# Reading a nanobody interface on a GNAT family acetyltransferase

An aspartate on a helix, its negative charge set among alanine, leucine and valine side chains, marks this binding site. The target is a GNAT family N-acetyltransferase from Pseudomonadota, and the binder is a 116-residue nanobody.

Target sequence: MSSDRAHPSAASPLPLSPDGRGKGPPAEGSGKGEGDAIHYRDTTPADLPAIDALFRDSFVATFGHLYRPADLAAFLGKFTPEAWAEEFATPGVAIRIAEDAEGLLGYCKIGPVTLPVEPGPPAIELRQLYLDARGKGSGAAQALIDWAVETARAQAAERIVLSVYVDNHRAKRFYARLGFREIGIYHFRVGDHLDEDRLMSLDL

Starting nanobody: EVQLVESGGGLVQAGGSLRLFCAASGFTVSRYYMAWLRQAPGKRREWVALILKLGYTFYADSVKDRFTISRDNAKNTVSLQMNSLKPEDTAIYFCARLGTSSRSLWGQGTQVTVSS

Numbering runs sequentially along each chain rather than by an antibody scheme. Every structure and binding outcome here is a prediction, with no experimental measurement behind it.

That aspartate is Asp57. Initially, Tyr33 in the nanobody's first binding loop, CDR1, hydrogen-bonds to it. CDR2 lies along the same helix, while CDR3 reaches the target's Asp47 and Glu99. Each round alters the best design so far, called the template.

## Round 1: Tyr32 to Asn

The predicted effect of Tyr32 to Asn on binding is positive. This CDR1 tyrosine hydrogen-bonds to the target's Glu102, whereas asparagine makes no lasting contact. The binder's Arg103 meanwhile shifts its hydrogen bond from the target's Asp100 backbone to that of Glu102, and binder Thr100 settles against target Asp47. The benefit may therefore be indirect. Asn32 is kept.

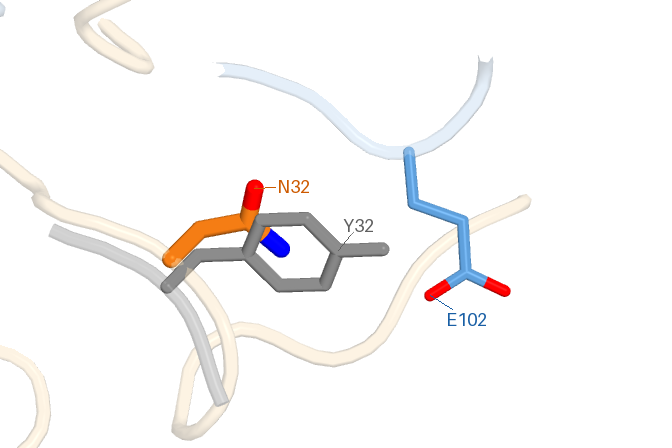
Tyr32 to Asn near target Glu102, with the old side chain gray, the new one orange and the target blue. Here and below, any dashes link polar atoms that lie close in one sampled model; only those that persist from model to model count as bonds in the text.

## Round 2: Arg31 to Ser and Phe58 to Met

Together, Arg31 to Ser and Phe58 to Met make predicted binding much weaker. Neither residue at CDR1 position 31 steadily touches the target. In CDR2, Phe58 rests against the target's Arg56 and Leu76, but methionine keeps only Arg56. Losing the broad ring is a plausible cause, though the substitutions are not tested separately. Both are dropped.

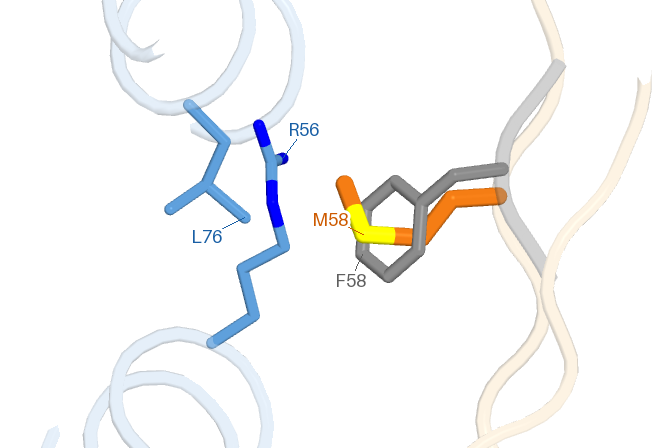
Phe58 to Met beside target Arg56 and Leu76.

## Round 3: Tyr56 to Gly and Thr100 to His

Introduce Tyr56 to Gly with Thr100 to His and what you get is a steep decline in predicted binding. In the template, CDR2's Tyr56 covers target Val60, while CDR3's Thr100 touches target Asp47 and Leu104 and hydrogen-bonds to Glu99. The variant cannot be placed reliably. Removing the ring, crowding the threonine's space, or both could be responsible. The template stands.

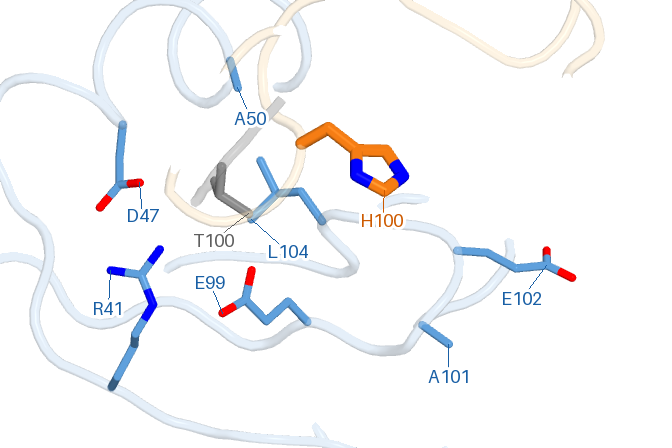
Thr100 to His, overlaid on the template's pose, near target Asp47, Glu99 and Leu104.

## Round 4: Leu52 to Ile and Ser101 to Ala

Pairing Leu52 to Ile with Ser101 to Ala is favorable for modelled binding. In CDR2, isoleucine retains leucine's contacts with target Arg56 and Asp57 and trades Ala53 for Val60. In CDR3, Ser101 only grazes target Arg41 and Asp47, while Ala101 hydrogen-bonds to Asp47 through its backbone.

New hydrogen bonds also join binder Tyr33 to target Asp132, and the binder's Lys53 backbone to target Asp57. The loops may sit more snugly, but neither substitution can take sole credit. Both carry forward.

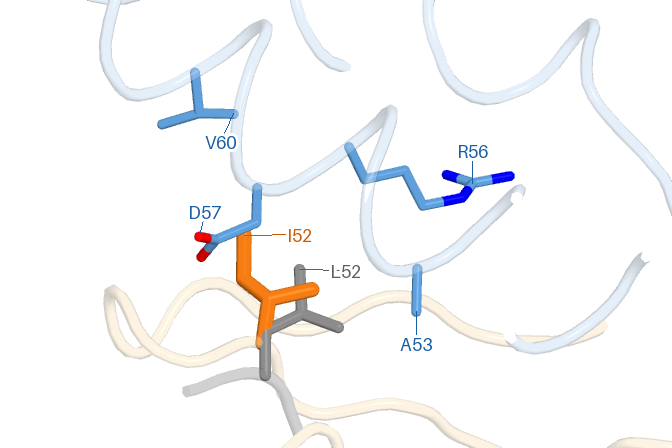
Leu52 to Ile beside target Ala53, Arg56, Asp57 and Val60.

## Round 5: Leu98 to Ala and Gly99 to Leu

Against the template, the variant with Leu98 to Ala and Gly99 to Leu ranks far lower for predicted binding. The new Leu99 takes over Leu98's packing against target Pro49 and Ala50, leaving Ala98 to brush target Glu102 and Gly103. Binder Ser102 even gains hydrogen bonds, so the contacts do not explain the drop. Perhaps CDR3 needs glycine's backbone freedom. Neither substitution is kept.

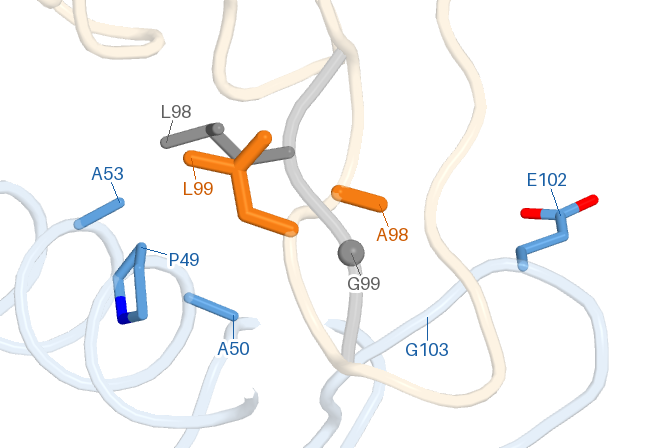
Leu98 to Ala and Gly99 to Leu, with target Pro49, Ala50, Glu102 and Gly103.

## Round 6: Ala101 to Arg

Ala101 to Arg has a positive effect on computed binding. The backbone hydrogen bond to target Asp47 disappears, and arginine lies against target Arg41, although both are positively charged. Binder Leu54 gains contact with target Asp57, and binder Arg103 exchanges a salt bridge to target Glu99 for contacts with Glu102. These mixed changes offer no clear explanation. Arg101 joins the template.

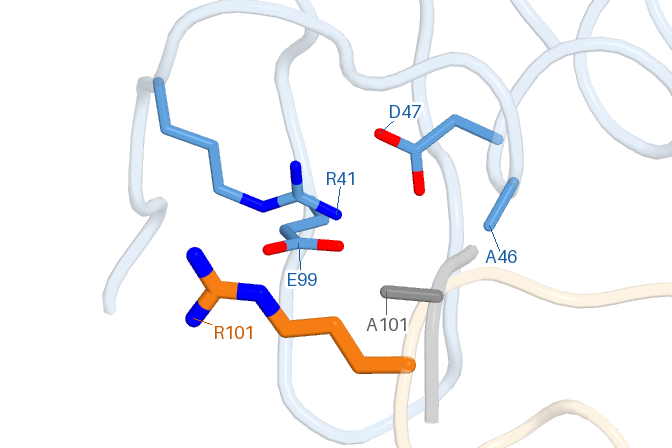
Ala101 to Arg near target Arg41, Ala46, Asp47 and Glu99.

## Round 7: Asn32 to Tyr

Asn32 to Tyr makes predicted binding weaker. The restored tyrosine only skims target Glu102, and binder Arg103 loses its hold on that residue, although CDR3 gains contacts elsewhere. Taken with round 1, this suggests that the bulky ring interferes with how CDR3 settles. Asn32 stays.

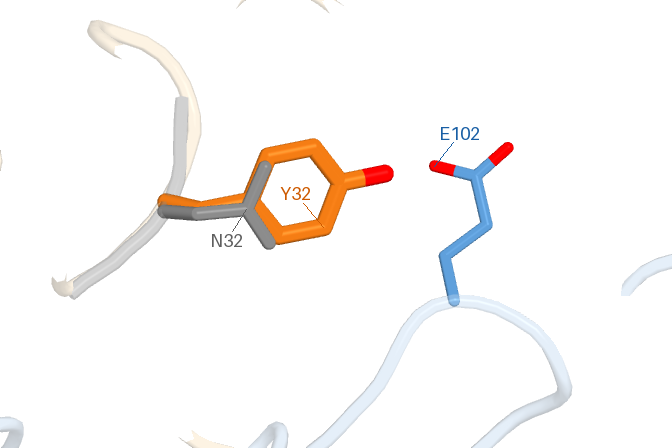
Asn32 to Tyr beside target Glu102.

## Round 8: Ile52 to Arg

Introduce Ile52 to Arg and modelled binding declines sharply. Isoleucine fits against target Arg56 and Asp57, whereas the variant has no dependable binding geometry. Arginine could in principle pair with the aspartate, but it is probably too long here and may be repelled by Arg56. The template keeps Ile52.

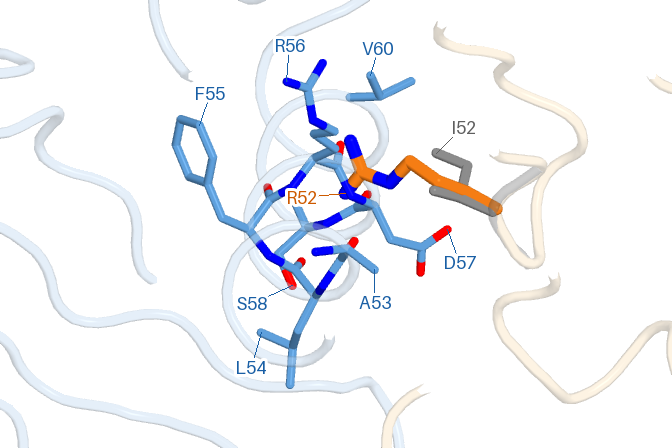
Ile52 to Arg, superimposed on the template's pose, with target Ala53, Arg56, Asp57 and Val60.

## Round 9: Tyr33 to Gly

Tyr33 to Gly is highly unfavorable for predicted binding. The tyrosine lies across target Ala53, Leu54 and Asp57 and hydrogen-bonds to Asp132. Glycine has no side chain for either job, which likely explains why no convincing complex emerges. Tyr33 is retained.

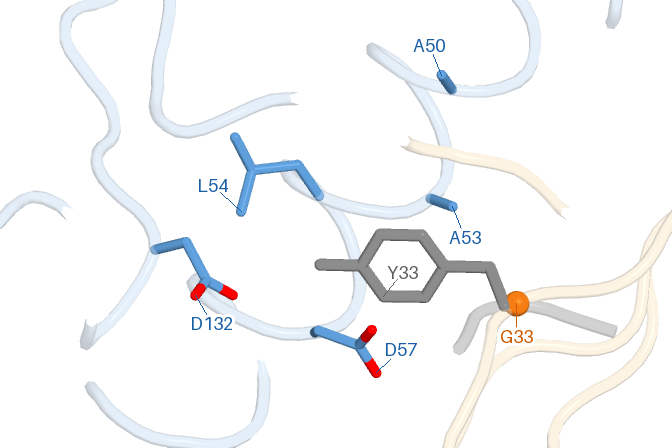
Tyr33 to Gly, with target Ala53, Leu54, Asp57 and Asp132.

## Round 10: Ile52 to Phe

Compared with the template, the Ile52 to Phe variant ranks far lower for computed binding. Isoleucine's packing against target Arg56 and Asp57 gives way to an uncertain placement of the nanobody. Since both side chains are hydrophobic, the ring's size or shape is the likely problem. The template is unchanged.

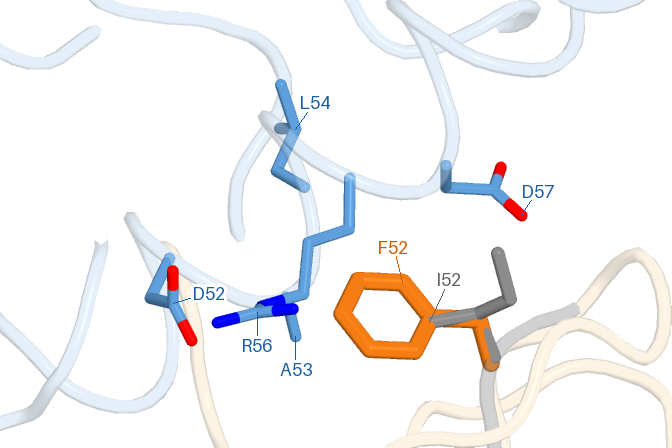
Ile52 to Phe, laid over the template's pose, near target Ala53, Arg56 and Asp57.

## Round 11: Phe58 to Leu

The expected effect of Phe58 to Leu on binding is strongly negative. Phenylalanine spans target Arg56 and Leu76, and with leucine the complex cannot be modelled confidently. This substitution stands alone, strengthening the suspicion from round 2: a flat aromatic face, well suited to lying against arginine, seems to offer more than hydrophobicity. Phe58 stays.

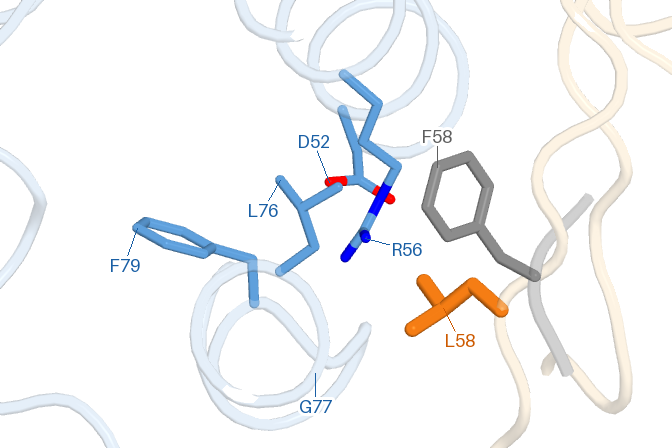
Phe58 to Leu near target Arg56, Leu76 and Phe79.

## Round 12: Arg103 to Tyr

Arg103 to Tyr makes modelled binding much weaker. This CDR3 arginine hydrogen-bonds to the target's Glu102 backbone and rests against Glu102 and Gly103. The variant yields no trustworthy arrangement. A rigid, neutral ring probably suits this acidic loop less than a flexible, positive side chain does. The substitution is dropped.

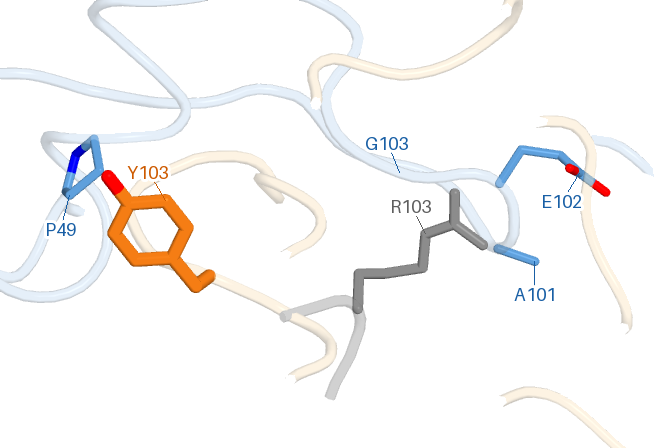
Arg103 to Tyr, overlaid on the template's pose, with target Pro49, Ala101, Glu102 and Gly103.

## Round 13: Ile52 to Asp

Change Ile52 to Asp and the result is a large decline in predicted binding. Where isoleucine packs against target Arg56 and Asp57, aspartate leaves the docking uncertain. It removes nonpolar surface and would put a negative charge beside Asp57, costs that presumably outweigh any attraction to Arg56. Ile52 is kept.

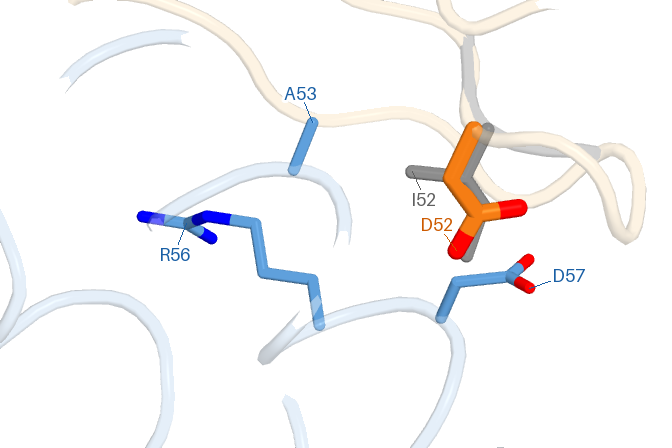
Ile52 to Asp, placed on the template's pose, beside target Ala53, Arg56 and Asp57.

## Round 14: Arg103 to Pro

Arg103 to Pro is unfavorable for computed binding. Proline keeps none of arginine's contacts with target Glu102 and Gly103, and binder Arg101 also leaves target Arg41. Lost reach and a constrained backbone may both contribute, though the penalty is smaller than with tyrosine. The template retains Arg103.

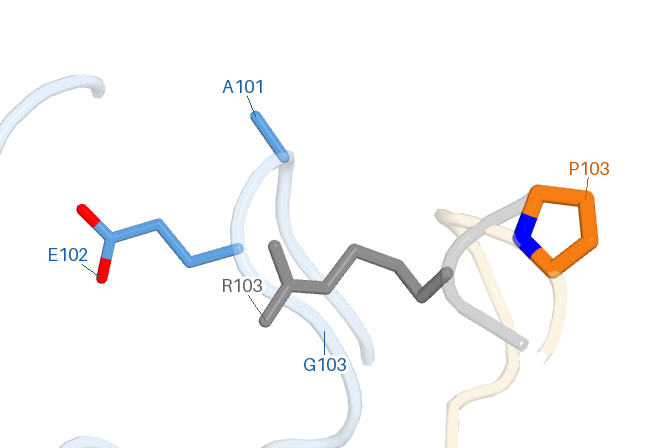
Arg103 to Pro near target Ala101, Glu102 and Gly103.

## Round 15: Arg101 to Gly

Benchmarked against the template, the Arg101 to Gly variant ranks about equally for predicted binding. Glycine gives up packing against target Arg41, but removes the like-charge pairing and restores the backbone hydrogen bond to target Asp47. Binder Arg103 returns from target Glu102 to its salt bridge with Glu99. The trades appear to cancel, and Arg101 stays.

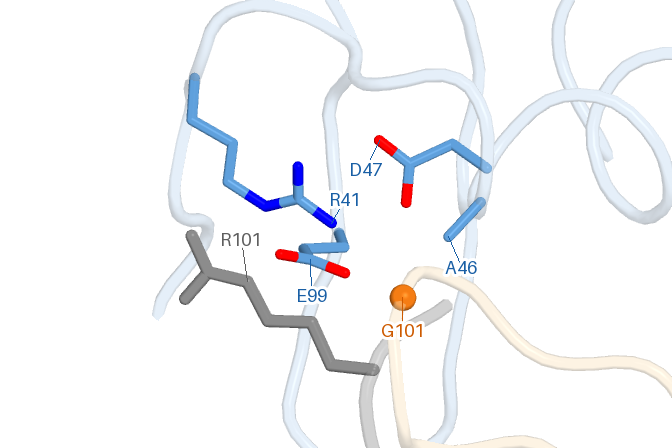
Arg101 to Gly, with target Arg41, Ala46, Asp47 and Glu99.

## The resulting design

The best design overall comes from round 6. It carries Tyr32 to Asn, Leu52 to Ile and Ser101 to Arg (by way of alanine), and its predicted binding is far better than the starting nanobody's.

Final sequence: EVQLVESGGGLVQAGGSLRLFCAASGFTVSRNYMAWLRQAPGKRREWVALIIKLGYTFYADSVKDRFTISRDNAKNTVSLQMNSLKPEDTAIYFCARLGTRSRSLWGQGTQVTVSS

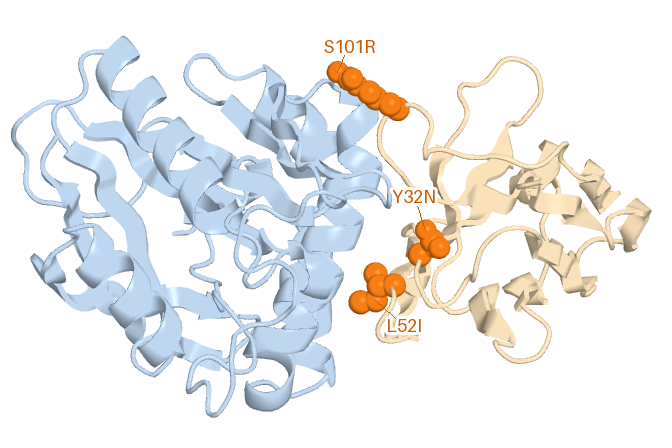
The final complex, with the target pale blue, the binder pale orange and side chains that differ from the start as orange spheres.

## What this target wants

The predictions favor close packing on the target's Asp57 helix. On the binder, that means tyrosine at 33 for packing and hydrogen bonding, an aromatic ring at 58, and a compact, branched hydrophobic residue such as isoleucine at 52. Charge or aromatic bulk at 52, glycine at 33 and leucine at 58 are all strongly disfavored.

Near the target's Glu102 loop, they favor arginine over tyrosine or proline at binder position 103, and asparagine over tyrosine at 32. Binder position 101 is more forgiving, with arginine and glycine faring alike. The binder's Tyr56, Leu98, Gly99 and Thr100 seem worth preserving, although that evidence comes only from paired substitutions.